The surface that the binder covers combines an alanine-rich stretch of helix, a neighbouring loop, parts of several strands and the tail of the chain. It belongs to the target, a bacterial SnoaL-like domain-containing protein.

Target sequence: MSVTELPQSPTAGLYQEIQQFYAQQMHLLDDGRVGEWADTFTEDGVFAANAQPVPAVGRAAITEAAAKATEAYAAAGVQRRHWLGMVSVESATPEAVTARCYALVIETPRGGRPEIKASTLCEDRIVRSGGTWRIQDRQITRDDLI

The binder is a helical minibinder of 71 residues.

Starting sequence: SFYDVIYWYFYLQAVGDSSPGDPRLRRLARRAHRRLRRLRRLAWRYRDDPARFERILARMRRVMERFEASA

Modelled complex:
């Protein structure tokens, strides 16, 4: 094959597994179920974002960072929803998937109107670990901070 | 600590963006958040220099303390 500009398509089953994983992961976070959400990362997982001064390295750090953010939005009376779309499986082996997607974060203050507060690129390495998919590396690029 | 910075960063952003909130509190929160945002960029620049990084975190904590005292 002389042209390799586009990634090869995943199997339909794999693609649906990754979509289900993302949906459940974001539901956990948006529902404030931080411990369960953090379990979707490997123990050595990395969450890095251009919105944060340093990456969160390891599940414990990821948990604490998410707990603080969740606590802050609850205190401010703001509901967040993470909407992930345009999901692409960029590469796949039986043990690991590289995925790319867009995320919109909708914030709704109590009694107020919903607003799009973040438009981001999300780049993930997702691995089989303990019989399930877990994030090993997440890189978030907020568009307003480029 | 670093986790306290995360709490305040998101809290001040949310308060500053609150449409029907107290106008004075919103102004204080937006001002503090702008200072934290600038310091965050500086912390990123010096993330591999522990002495400078810790001094920048101390500056961020003082922004939070000043906001608390004013609010």
């Amino acid at each position: 094959m002389s042209v390799t500009e586009l990634p090869q398509s995943p199997t339909a089953g794999l693609y649906q597994e990754i979509q289900q994983f993302y949906a459940q992961q974001m539901h956990l976070l948006d529902d404030g179920r931080v411990g369960e959400w953090a379990d979707t990362f490997t123990e050595d997982g990395v969450f890095a974002a251009n919105a944060q001064p340093v990456p969160a390295v390891g599940r414990a750090a990821i948990t604490e960072a998410a707990a603080k953010a969740t606590e802050a939005y609850a205190a401010a009376g703001v509901q967040r929803r993470h909407w992930l779309g345009m999901v692409s499986v960029e590469s796949a082996t039986p043990e690991a998937v590289t995925a790319r997607c867009y995320a919109l974060v909708i914030e709704t203050p109590r009694g107020g109107r919903p607003e799009i507060k973040a438009s981001t690129l999300c780049e993930d390495r997702i691995v089989r670990s303990g019989g399930t998919w877990r994030i090993q590396d997440r890189q978030i690029t907020r568009d307003d901070l480029i | 600590s670093f986790y306290d910075v995360i709490y305040w960063y998101f809290y001040l952003q949310a308060v500053g963006d609150s449409s029907p909130g107290d106008p004075r509190l919103r102004r204080l929160a937006r001002r503090a958040h702008r200072r934290l945002r600038r310091l965050r960029r500086l912390a990123w620049r010096y993330r591999d220099d522990p002495a400078r990084f810790e001094r920048i975190l101390a500056r961020m904590r003082r922004v939070m303390e000043r906001f608390e005292a004013s609010a």

All structures and effects on binding described here come from computation, not experiment. Each variant is built on the running best and compared with it, and substitutions always refer to the binder. The starting design is the first running best, and the model cannot place it reliably on the target.

What does p.Tyr9Phe do in the binder's first helix? The predicted effect is neutral. The ring loses only its hydroxyl, and the binder's placement remains too uncertain for contacts to be read. The starting design stays the running best.

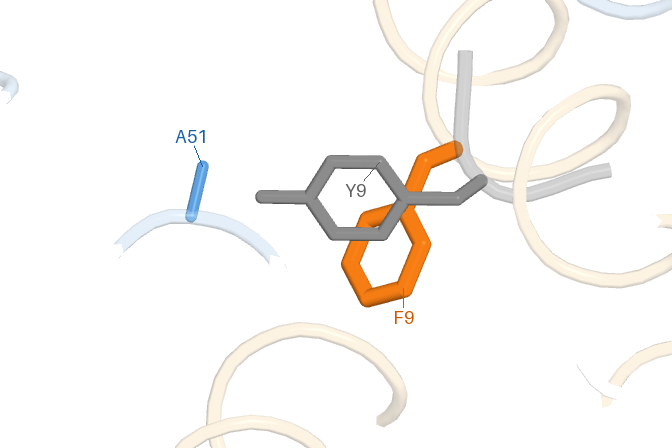
Close-up of p.Tyr9Phe near target Ala51, with the old side chain in gray, the new one in orange and the target in blue. These views use one predicted model apiece and draw its polar contacts as dashes; some don't hold up in repeat predictions, and the text doesn't count them.

How does p.Tyr7Glu/p.Arg47Val fare? This variant is less likely to bind, by the model. An aromatic ring in the first helix becomes an acid, and a charged residue in the loop after the second helix becomes hydrophobic. With no dependable pose, neither substitution can be singled out, and both are dropped.

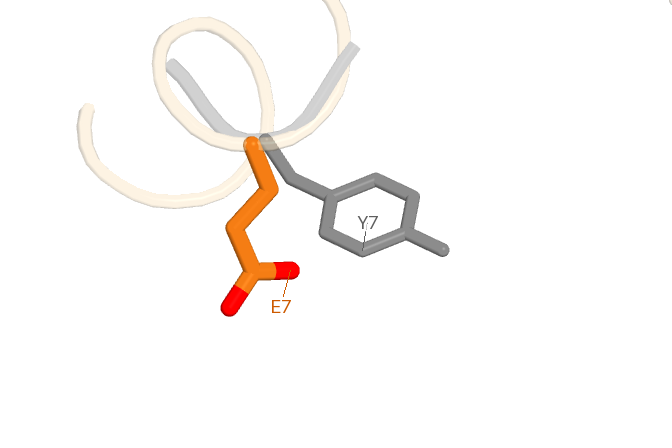
Close-up of p.Tyr7Glu, with the old binder laid onto the new pose and no target residue near enough to be drawn.

What follows from p.Asp17Glu/p.Arg40Glu? The predicted effect is negative. One substitution lengthens an acid at the end of the first helix, and the other reverses a charge in the second. The binder still has no settled position, so contacts offer no explanation. The pair is discarded.

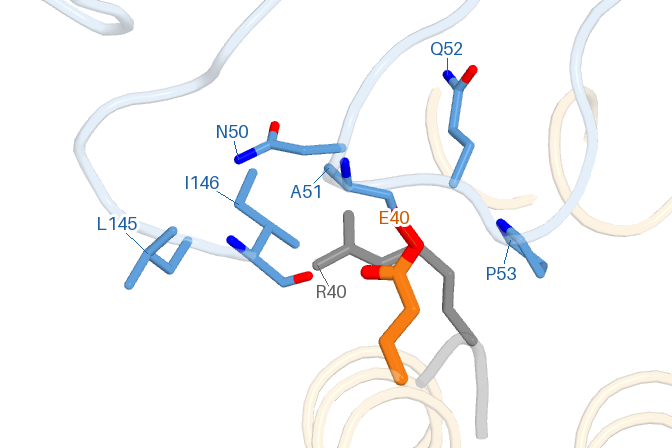
Close-up of p.Arg40Glu with target Asn50 to Pro53, Leu145 and Ile146.

What happens with p.Asp4Gln/p.Asp17Gln? By the model, binding becomes less likely. Neutral amides replace acids at either end of the first helix. One or both charges may be useful, though the uncertain pose cannot show how. Both aspartates stay.

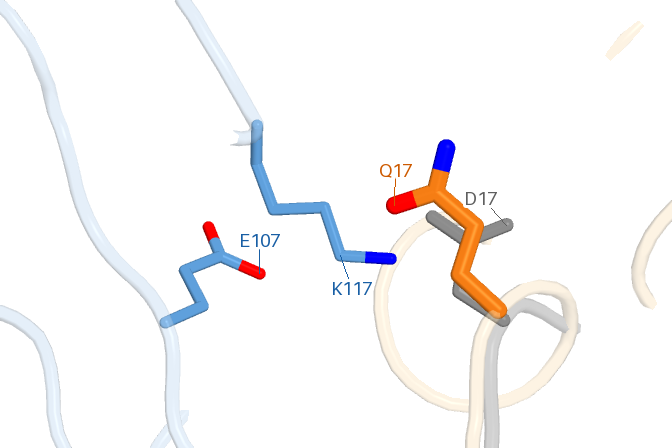
Close-up of p.Asp17Gln with target Glu107 and Lys117.

How does the first helix respond to p.Tyr11Val? The predicted effect is negative. Valine is much smaller than tyrosine, and its branching next to the backbone suits helices poorly. Either could matter, but there are no trustworthy contacts to consult. Tyr11 is retained.

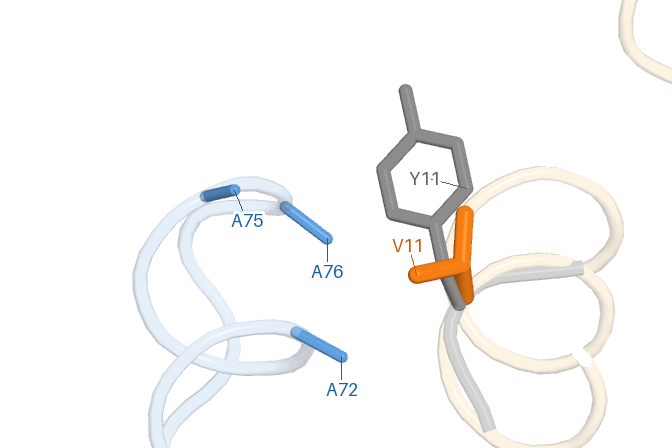
Close-up of p.Tyr11Val with target Ala72, Ala75 and Ala76.

And p.Tyr11Leu, at the same position? It too is less likely to bind, by the model, and is set aside with its pose unresolved. Leucine sits comfortably in helices, so helix preference cannot explain both results. The shared loss of tyrosine's broad ring or its hydroxyl is a more plausible cause.

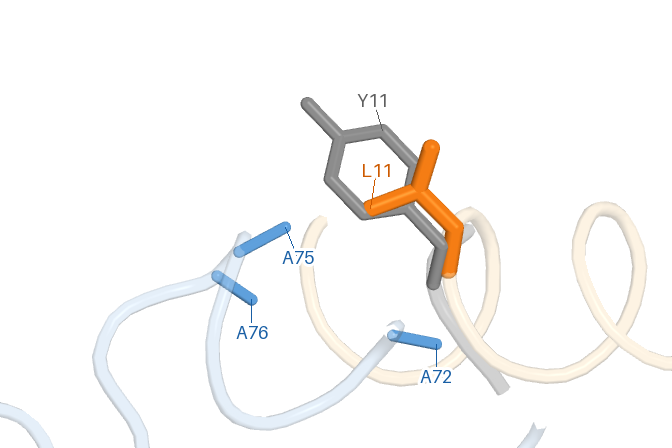
Close-up of p.Tyr11Leu with target Ala72, Ala75 and Ala76.

What comes of p.Phe2Gln, at the start of the first helix? The predicted effect is positive, and this variant becomes the running best. The model now places the binder with confidence, yet Gln2 has no consistent contact with the target, so contacts do not explain the gain. Perhaps the hydrophobic ring had encouraged competing arrangements.

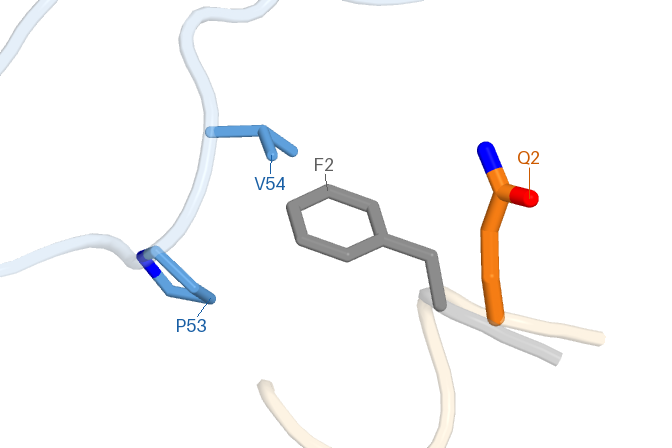
Close-up of p.Phe2Gln with target Pro53 and Val54.

Where does p.Phe10Tyr/p.Trp44Tyr lead? The variant is more likely to bind, by the model, and both substitutions are carried forward. In the first helix, Tyr10 rests against target Ala69 and Tyr73, as phenylalanine did. In the second, Tyr44 keeps tryptophan's contact with target Pro53. Binder Ala43 now also meets Pro53, while binder Tyr3 leaves target Ala61. This suggests a small shift in seating, which cannot be credited to either substitution alone.

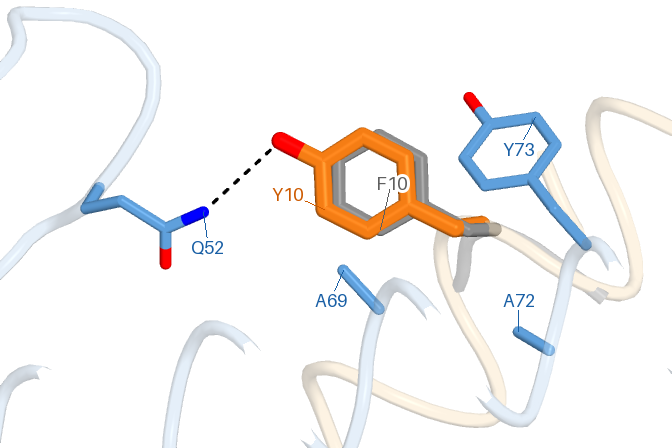
Close-up of p.Phe10Tyr with target Gln52, Ala69, Ala72 and Tyr73.

What is the result of p.Tyr3Phe/p.Tyr11Arg? The predicted effect is strongly negative. In the running best, binder Tyr3 lies along target Glu64, Ala65 and Lys68, and binder Tyr11 covers target Ala75 and Ala76. In the variant, the model can no longer position the binder reliably. Arginine is the likelier cause, since alanines offer its charge no partner, but this pair alone cannot establish that. Neither substitution is kept.

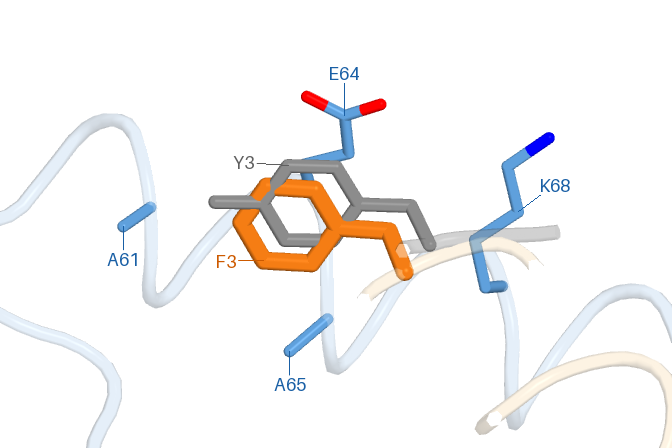
Close-up of p.Tyr3Phe with target Ala61, Glu64, Ala65 and Lys68.

What does the model make of p.Asp4Val/p.Arg41Asn? The predicted effect is about nil, so the running best stands. Binder Asp4 forms a salt bridge with target Lys68, whereas Val4 has no lasting contact. In the second helix, Arg41 grazes target Asp144 and Leu145, and Asn41 grazes only Leu145. Binder Tyr3 also loses Lys68, while binder Arg40 gains packing against target Pro53. The salt bridge seems dispensable here, unless other changes offset its loss.

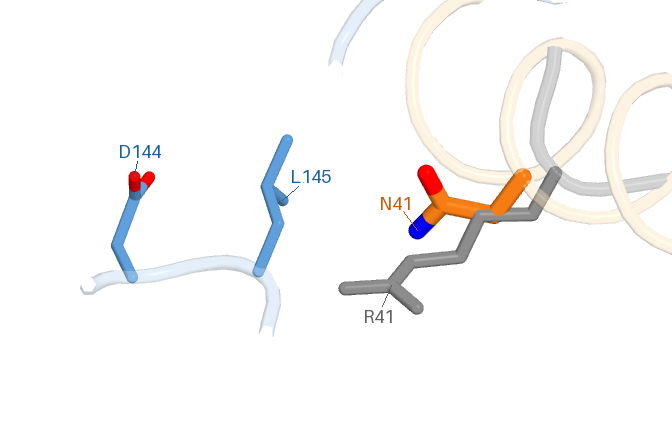
Close-up of p.Arg41Asn with target Asp144 and Leu145.

How does p.Tyr3Phe behave by itself? It is about as likely to bind as the running best, by the model, and is not adopted. Phe3 keeps tyrosine's contacts with target Glu64, Ala65 and Lys68 and adds Ala61, while binder Arg40 leans on target Pro53. The hydroxyl appears unnecessary. This points to p.Tyr11Arg as the main source of the large predicted loss when the two were paired.

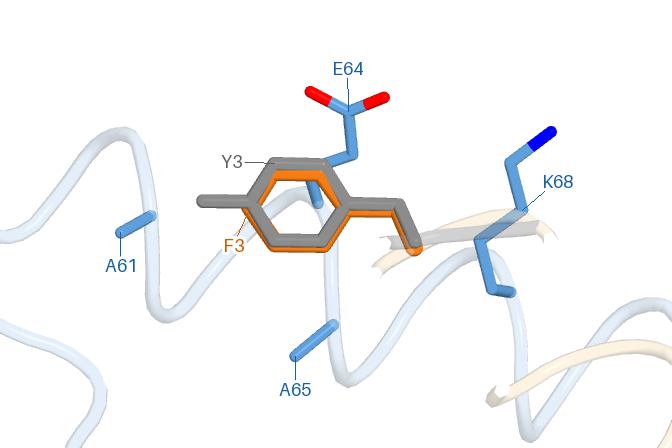
Close-up of p.Tyr3Phe with target Ala61, Glu64, Ala65 and Lys68.

What about p.Arg41Val/p.Arg47Leu? By the model, this variant is far less likely to bind, and it is rejected. Binder Arg41 only brushes target Asp144 and Leu145, and binder Arg47 only brushes target Pro53, yet replacing both leaves no reliable pose. Such light contacts do not explain so large a drop. Hydrophobic residues at these peripheral sites may disturb the binder's own shape or favor other placements.

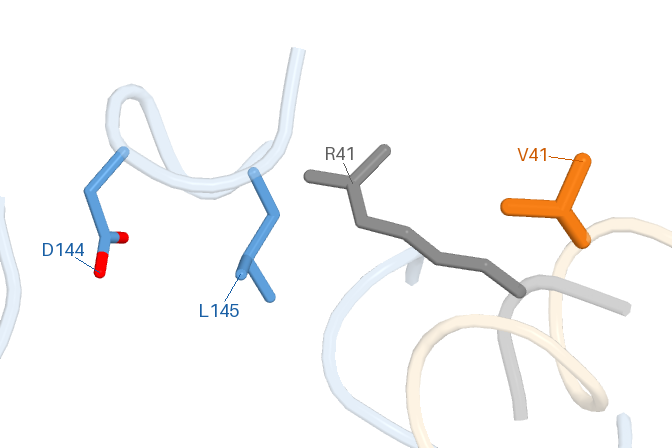
Close-up of p.Arg41Val with target Asp144 and Leu145.

What changes with p.Tyr7Phe/p.Phe53Tyr? The predicted effect is neutral. Phe7 lies against target Lys68, Glu71 and Ala72, just as tyrosine does. In the binder's third helix, Phe53 contacts target Pro53 and Val54, while Tyr53 keeps only the proline. Binder Arg40 also picks up that proline. Both positions retain a ring, which may be why little changes, and the running best is unaltered.

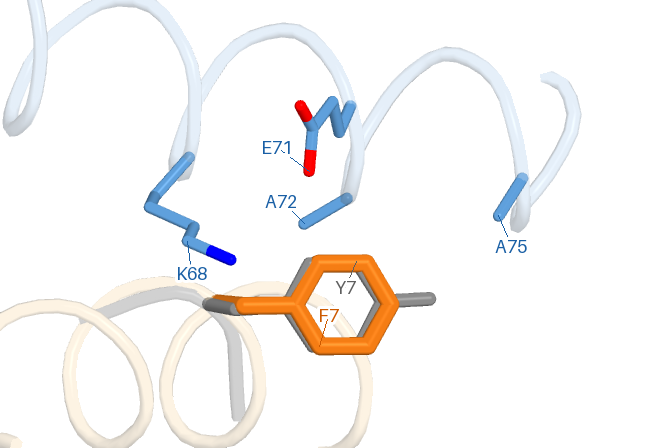
Close-up of p.Tyr7Phe with target Lys68, Glu71, Ala72 and Ala75.

How does p.Ile6Met/p.Arg41Phe compare? The predicted effect is negative, and the variant goes no further. Binder Ile6 nestles against target Ala65, Lys68 and Ala69, but Met6 holds only Ala65. Phe41 presses on target Leu145 and gives up arginine's light contact with Asp144, and binder Ala43 loses target Pro53. Compact, branched isoleucine may fit the target helix better than flexible methionine, though Phe41 could share responsibility.

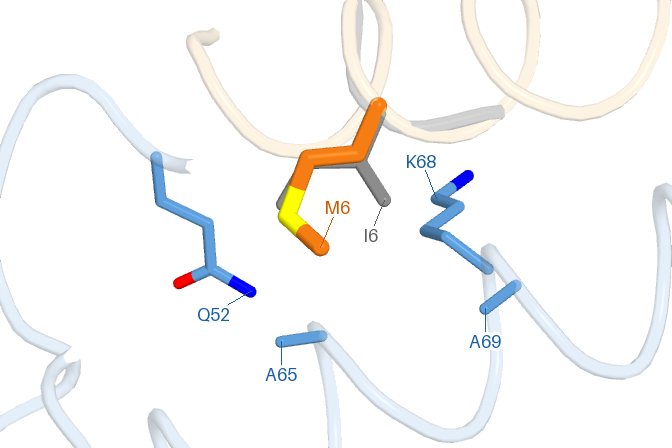
Close-up of p.Ile6Met with target Gln52, Ala65, Lys68 and Ala69.

What does p.Tyr10Asn/p.Gln13Glu bring to the first helix? The variant is far more likely to bind, by the model, and becomes the running best. Previously, binder Tyr10 lay against target Ala69 and Tyr73, and binder Gln13 hydrogen-bonded to Tyr73. Now Asn10 both touches Tyr73 and supplies the hydrogen bond. Glu13 makes light contact with target Lys117 and Arg142, and binder Val15 gains target Ala76.

A smaller residue at position 10 may let the helix settle closer, while the new acid complements the nearby positive charges. The share owed to each is unknown.

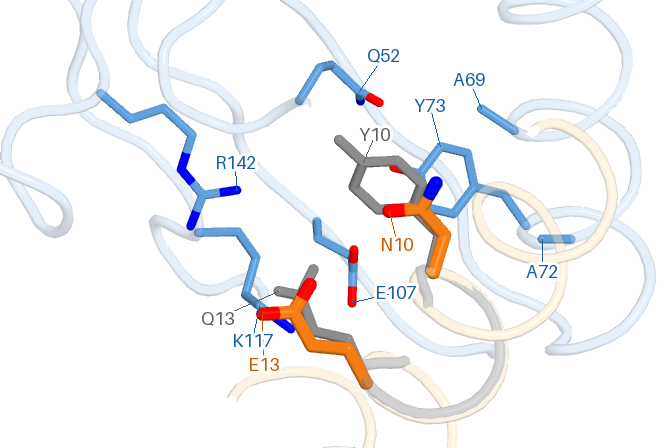
Close-up of p.Tyr10Asn/p.Gln13Glu with target residues including Ala69, Tyr73, Lys117 and Arg142.

On this background, what does p.Tyr7Phe/p.Asp48Asn do? By the model, the likelihood of binding is essentially unchanged, and neither substitution is taken up. Phe7 keeps target Lys68, Glu71 and Ala72 and adds Ala75. Position 48, in a binder loop, has no regular target contact with either side chain. Binder Glu13 forms a salt bridge with target Arg142, and binder Ser18 meets target Pro109. Added contacts evidently need not improve the prediction.

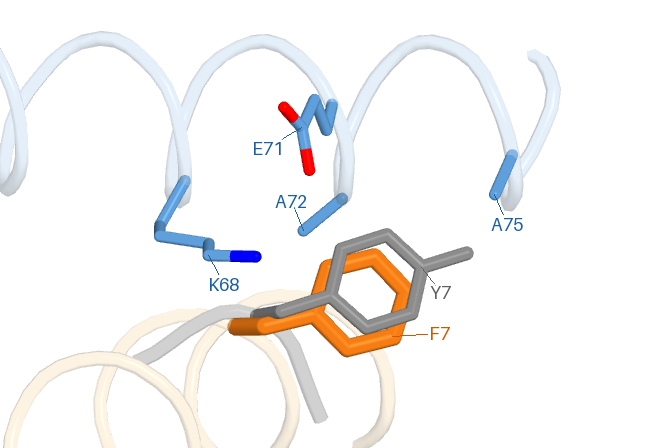
Close-up of p.Tyr7Phe with target Lys68, Glu71, Ala72 and Ala75.

What happens with p.Glu13Ala? The predicted effect is negative, so Glu13 remains. Glutamate reaches lightly to target Lys117 and Arg142, whereas alanine only skims Lys117, and binder Val15 loses target Ala76. Glutamate's charge, its length or both appear to help even without tight contact. This compares it with alanine only, so it does not apportion the earlier gain from p.Tyr10Asn/p.Gln13Glu.

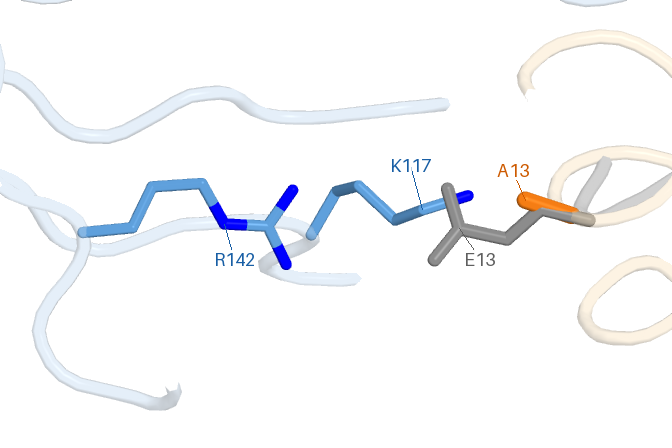
Close-up of p.Glu13Ala with target Lys117 and Arg142.

How does p.Arg40Thr play out in the second helix? Binding is more likely, by the model, and the substitution is kept. Binder Arg40 hydrogen-bonds to the backbone of target Ala51 and rests against Ala51 and Pro53, while Thr40 simply touches Ala51. Elsewhere, binder Arg37 gains a hydrogen bond to the backbone of target Asp144. Binder Glu13 forms a salt bridge with target Arg142, though it also nears the like-charged Asp144.

A short, neutral side chain may let the binder sit better against the target's tail. Removing positive charge may not be enough, since Glu40 belonged to an earlier pair with a negative predicted effect.

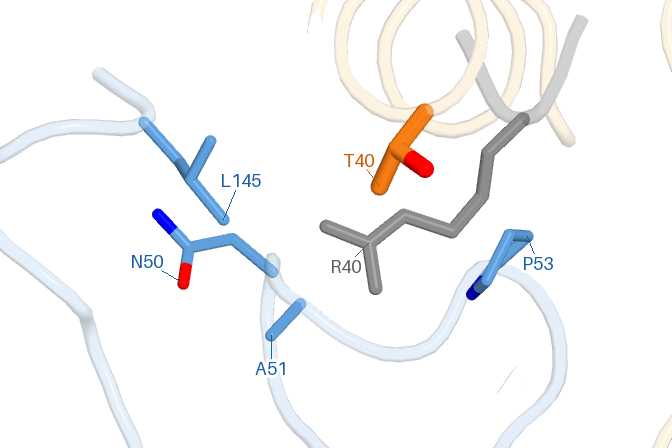
Close-up of p.Arg40Thr with target Asn50, Ala51, Pro53 and Leu145.

The best design overall carries p.Phe2Gln/p.Phe10Asn/p.Gln13Glu/p.Arg40Thr/p.Trp44Tyr relative to the start. By the model, it is far more likely to bind, and its interface is predicted with confidence.

Final sequence: SQYDVIYWYNYLEAVGDSSPGDPRLRRLARRAHRRLRRLTRLAYRYRDDPARFERILARMRRVMERFEASA

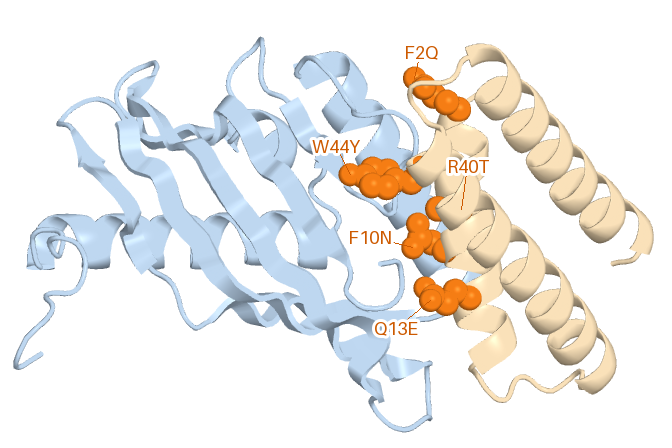
The whole final complex, with the target in pale blue, the binder in pale orange and side chains that differ from the start as orange spheres.

Against this target, the predictions favor a first helix that lays rings and hydrophobic side chains along the alanine-rich surface from target Glu64 to Ala76. Binder positions 3 and 7 accept tyrosine or phenylalanine, position 6 appears suited to isoleucine, and position 11 prefers tyrosine to the alternatives tried. Binder Ala14 and Val15 extend this packing to target Val78 and Ala76.

Polar residues are favored alongside: glutamine at binder position 2, by target Val54, and asparagine at 10, bonding to target Tyr73, together with glutamate at 13, facing target Arg142. Binder Asp17 pairs with target Lys117, and binder Asp4 with target Lys68, although the latter seems less important.

On the second helix, the predictions favor small threonine at 40 against target Ala51. Binder Arg37 and Arg41 engage the target's tail from Asp144 to Ile146, while binder Ala43, Tyr44 and the third helix's Phe53 cover the target loop from Asn50 to Val54.

The predictions argue against phenylalanine at binder position 2, valine, leucine or arginine at 11, and alanine at 13. With less certainty, because they were tried only in pairs, they also disfavor methionine at 6, glutamate at 7 or 40, and hydrophobic replacements at 41 and 47.